Researcher: The target is a VapC toxin family PIN domain ribonuclease from Cytophagales, and the site mixes greasy side chains with charges of both signs. How does a 91-residue minibinder cover the former without stranding the latter?

The target sequence is: MLVDTNVIIYVLNGNRELASLIHSKYAYLSVISELELLSFPKIDKKEEFVIHSFIRDMNLIELNDIIKRETIRLRRAYSLKLPDSIVAATALYLNCPLVTADSGFSRVTELDLRLVNPV

The starting binder is: SIKELIKKMDKVDLSDKEEILKILKEVLEAIKENSNGDEDDEEMIEYIEDVIEDVEEKLKEGSEEALKKAENLFWLSQYPLDRYSERKYGN

Modeller: All structures and binding effects here are computed predictions, not experimental results. The binder starts with two helices on the site. On helix 3, M44 lies against target F49, and Y47 against target K46, F49 and V50. Binder D50, V51 and D54 also meet target K46, with D54 forming a salt bridge.

On helix 4, N72 hydrogen-bonds to the backbone of target L12, and W75 covers target V11, G14, R16 and A19. L76 touches target L12 and V50, Y79 target H23 and F54, and P80 target F49 and S53. R83 pairs with target D57, while R87 sits near the like-charged target R56.

Researcher: Take each variant against the incumbent, the best design so far. What does D10E+Y47D do?

Modeller: It is far less likely to bind, by the model, which cannot place it with confidence. Binder D10, in helix 1, has no lasting target contact, whereas Y47 spans target K46, F49 and V50. A short, charged aspartate is probably a poor cover for that largely nonpolar surface.

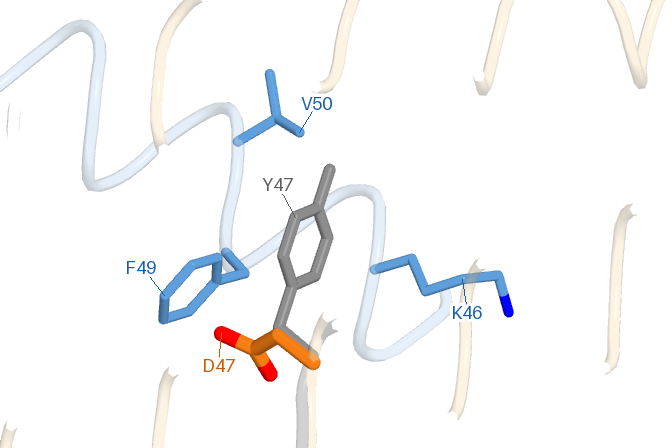
Y47D laid onto the earlier design's pose near target K46, F49 and V50, with the old side chain gray, the new one orange and target residues blue. Only one of the repeated predictions is pictured each time, with dashes for its possible hydrogen bonds; only those that persist from model to model count as bonds in the text.

Researcher: What about E61K+P80V?

Modeller: This is expected to be a stronger binder and becomes the incumbent. Position 61, in helix 3, stays clear of the target. Where P80 touches target F49 and S53, valine touches F49 and V50, a more hydrophobic pairing. Removing proline may also steady helix 4, though the gain cannot be assigned to either mutation alone.

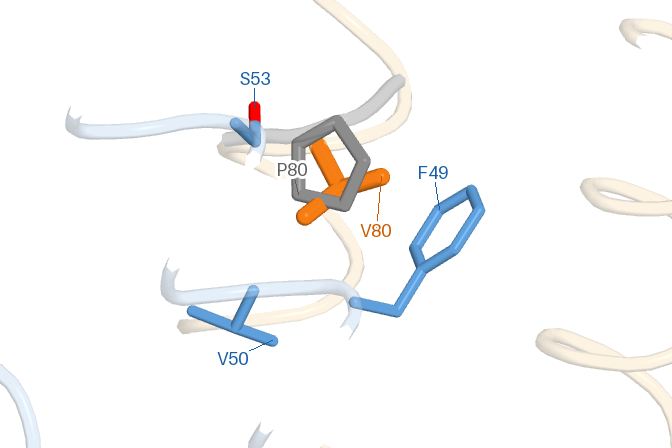
P80V beside target F49, V50 and S53.

Researcher: And E43R+V51I, both in helix 3?

Modeller: The pair is predicted to diminish binding, so the incumbent stays. Binder E43 only grazes target F49, and V51 only grazes target K46; arginine and isoleucine each settle more fully against the same partner. That added contact does not explain the loss.

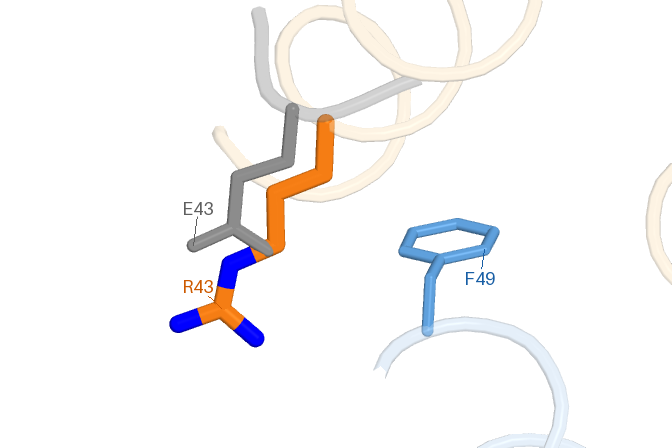
E43R next to target F49.

Researcher: How does I20A+E46K+I48L fare?

Modeller: It is more likely to bind, by the model, and all three mutations carry forward. None of the new side chains holds a target contact, and binder E46 gives up a salt bridge to target K45. Elsewhere, binder V51 now rests on target K46, and binder E71 pairs with target R16. The benefit may be indirect, through how the helices sit.

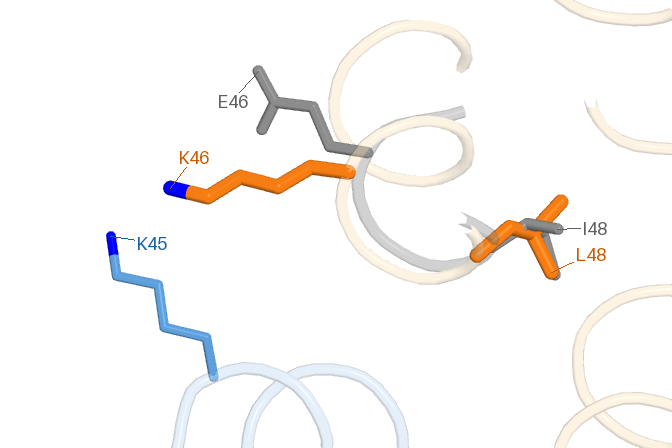
E46K and I48L, shown with target K45.

Researcher: What happens with Y47V+V80M?

Modeller: Expect a much weaker binder, with no reliable pose. In the incumbent, binder Y47 and V80 both lie on target F49 and V50, from different helices. Shrinking one and lengthening the other plausibly spoils their joint fit, even though both replacements are hydrophobic.

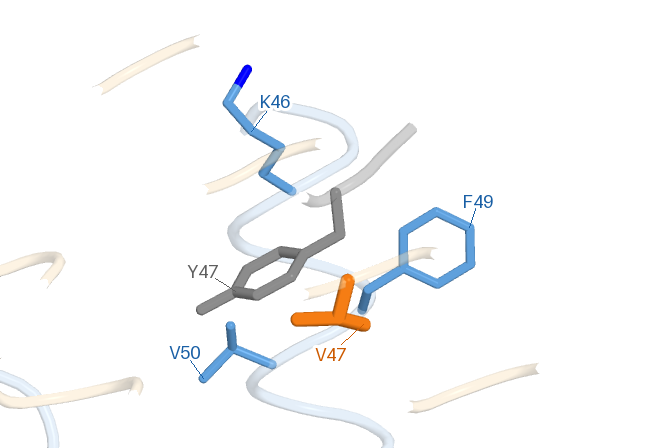
Y47V with target K46, F49 and V50.

Researcher: On helix 4, what of Y79R+R83Y?

Modeller: That swap is predicted to diminish binding. The incumbent's Y79 lies against target S53 and F54 and hydrogen-bonds to target D57, while R83 makes a salt bridge to D57. Arginine at 79 merely brushes F54. Tyrosine at 83 covers S53, F54 and D57, but that apparently does not make up for the lost polar bonds.

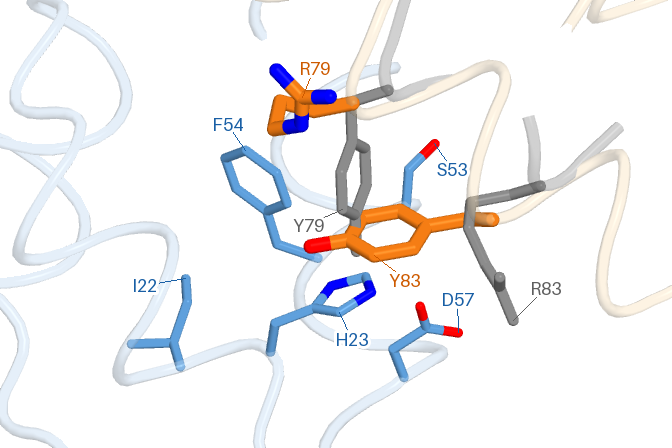
Y79R and R83Y among target H23, S53, F54 and D57.

Researcher: And Y79F+R83H at the same positions?

Modeller: This variant is also expected to be a weaker binder. Phenylalanine keeps contact with target F54 but has no hydroxyl to offer target D57. Histidine hydrogen-bonds to D57, in place of the salt bridge. I infer that this carboxylate is better served by tyrosine and arginine together, though their shares are not separated.

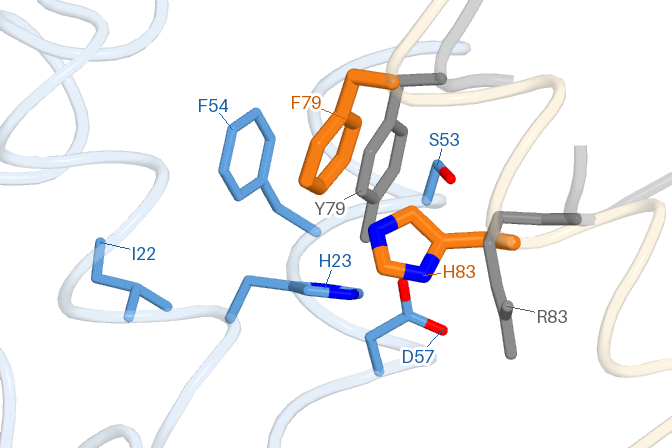
Y79F and R83H facing target S53, F54 and D57.

Researcher: What does L14Y+V80Q+R83N give?

Modeller: A design much less likely to bind, by the model. In a binder loop, tyrosine leans on target R16, which L14 hardly reaches. Glutamine at 80 keeps target F49 and hydrogen-bonds to target S53, and asparagine at 83 bonds to target S53 and D57. However, the salt bridge at 83 disappears, and both position 80 and binder L76 lose target V50. The new hydrogen bonds seem a poor trade.

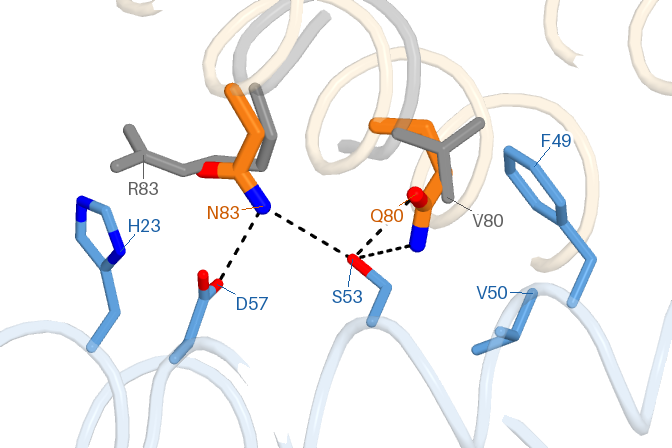
V80Q and R83N near target F49, V50, S53 and D57.

Researcher: How about K46W+V51R on the binder's helix 3?

Modeller: These mutations are predicted to diminish binding sharply. Binder K46 has no stable contact, while tryptophan reaches target K45, K46 and F49. Arginine at 51 stays against target K46, putting like charges together. Binder D50 gains a salt bridge to that lysine and W75 gains target F54, but binder D54 loses the lysine entirely, and E71 loses its bridge to target R16. The disturbed charge pairing may outweigh the extra packing.

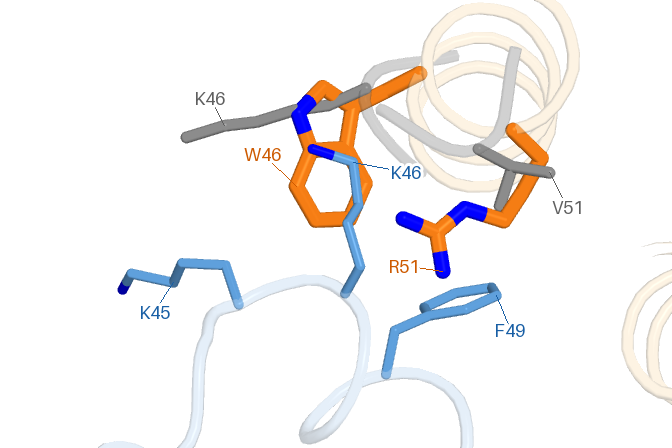
K46W and V51R beside target K45, K46 and F49.

Researcher: What is the prediction for L14W+V51D?

Modeller: It is expected to be a far weaker binder, and no trustworthy pose emerges. In the incumbent, L14 skims target R16 and V51 rests on target K46. Aspartate might seem a match for lysine, but it would crowd more negative charge beside binder D50 and D54. That is conjecture, and the bulky tryptophan could also be responsible.

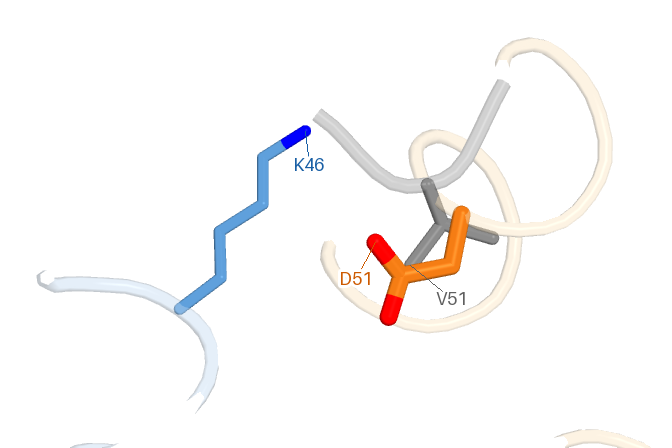
V51D with target K46.

Researcher: And E43Y+V80K?

Modeller: By the model, it is much less likely to bind, and its placement is uncertain. The incumbent's E43 and V80 both contact target F49, with V80 also on target V50. Lysine would bring a charge into that greasy patch, a likely cost, although the tyrosine's part is unresolved.

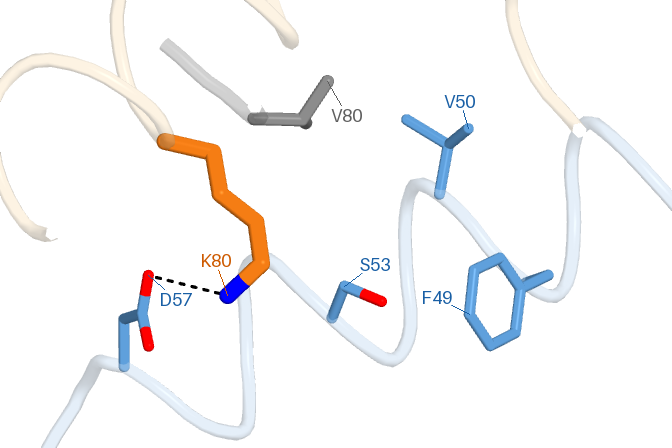
V80K near target F49, V50, S53 and D57.

Researcher: What comes of Y47A+Y79F+V80F?

Modeller: A large drop in binding is predicted, without a dependable pose. Alanine removes the ring that covers target K46, F49 and V50, and phenylalanine at 79 cannot hydrogen-bond to target D57. A ring at 80 may also be too large for the valine's space. Any of these could contribute.

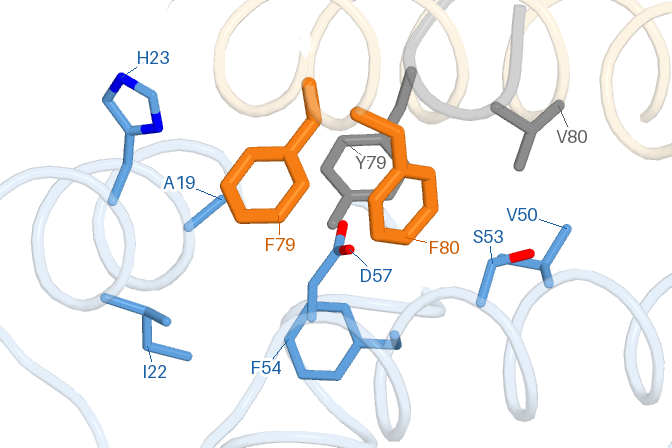
Y79F and V80F, shown with target V50, S53, F54 and D57.

Researcher: How does M44F+W75F+V80M compare?

Modeller: It too is expected to be a much weaker binder. Phenylalanine at 44 nearly loses target F49, which methionine lies against. The smaller ring at 75 keeps target R16 and A19 but trades V11 for the loop residues G14 and N15. Methionine at 80 adds target S53 to F49 and V50, while binder V51 loses target K46 and E71 its bridge to R16. Shape seems to matter here beyond hydrophobicity.

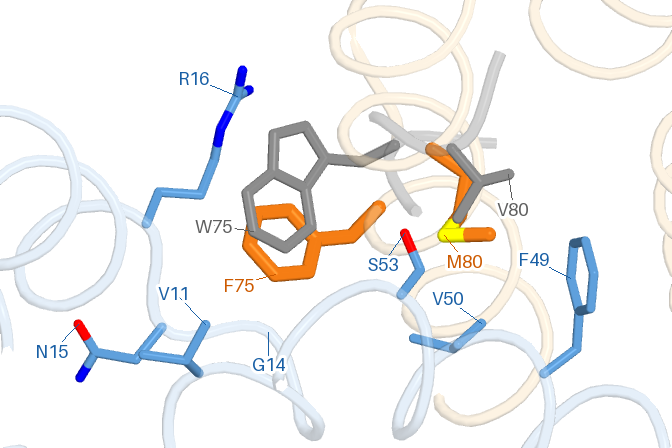
W75F and V80M with target V11, G14, N15, R16, F49, V50 and S53.

Researcher: What about L76W+R83Q?

Modeller: Predicted binding is essentially unchanged, and the incumbent stays. Binder L76 touches target V50; tryptophan extends to target L12, K46 and E47 and hydrogen-bonds to the L12 backbone. Glutamine at 83 gives up the salt bridge to target D57 for hydrogen bonds to target R56 and the S53 backbone. Binder E43 loses target F49, and E71 its bridge to R16. Gains and losses may cancel.

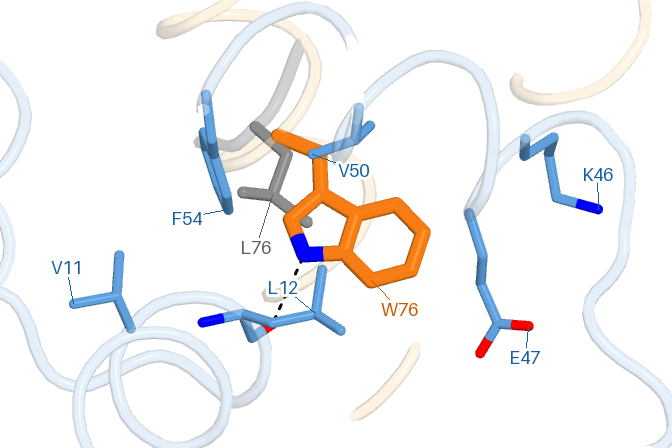
L76W among target L12, K46, E47 and V50.

Researcher: And D10L+E43R?

Modeller: This pair is predicted to boost binding and becomes the incumbent. Position 10 remains off the target, and arginine at 43 lies on target F49, as glutamate does. The contacts offer no clear explanation. E43R also appears in the weaker variant with V51I, so its partner mutation or the background evidently matters, and arginine alone cannot take the credit.

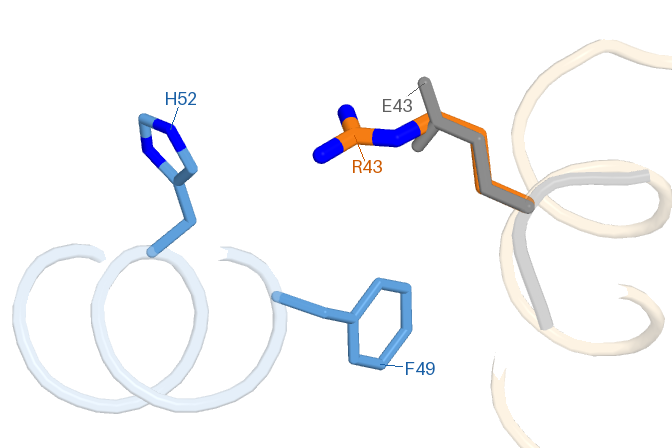
E43R alongside target F49 and H52.

Researcher: What does Y47L+E71D+N72L do?

Modeller: It is far less likely to bind, by the model, which finds no convincing arrangement. Leucine at 47 lacks the broad ring lying on target K46, F49 and V50. The shorter aspartate at 71 may not reach target R16, and leucine at 72 cannot make asparagine's side-chain hydrogen bonds to the backbone of target L12 and G14.

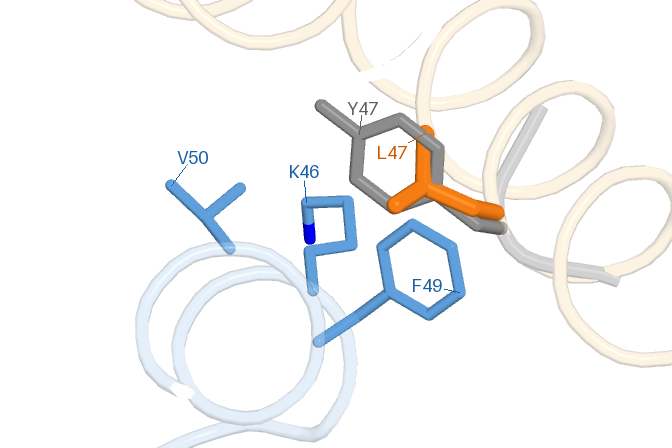
Y47L laid onto the earlier design's pose, with target K46, F49 and V50.

Researcher: Which design is best overall?

Modeller: The one carrying D10L+I20A+E43R+E46K+I48L+E61K+P80V. It is expected to be a much stronger binder than the start, and its interface is modelled with confidence.

Its sequence is: SIKELIKKMLKVDLSDKEEALKILKEVLEAIKENSNGDEDDERMIKYLEDVIEDVEEKLKKGSEEALKKAENLFWLSQYVLDRYSERKYGN

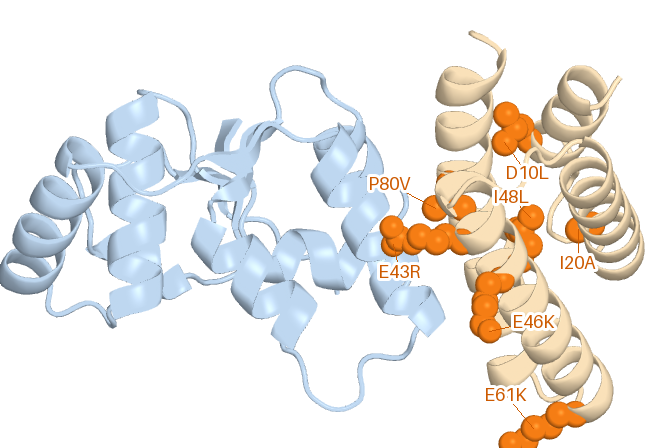
The final complex, with the target pale blue, the binder pale orange and side chains that differ from the start as orange spheres.

Researcher: So what does this target want from a binder?

Modeller: The predictions favor a fitted hydrophobic center on target F49 and V50: tyrosine at binder 47 and compact valine at 80, supported by M44 and L76. Beside it, they favor W75 over target V11 and A19, and V51 and an acidic D54 against target K46. At the edges, binder Y79 and R83 engage target D57, E71 pairs with target R16, and N72 bonds to the target backbone.

They disfavor variants with smaller side chains at 47, long, bulky or polar replacements for V80, or charge at 51. Position 83 seems more negotiable, since glutamine is tolerated alongside W76. Every variant combines mutations, so these preferences are inferences. Avoid pursuing extra contact for its own sake: several variants add it yet lose predicted affinity, while each improvement includes a mutation with no steady hold on the target.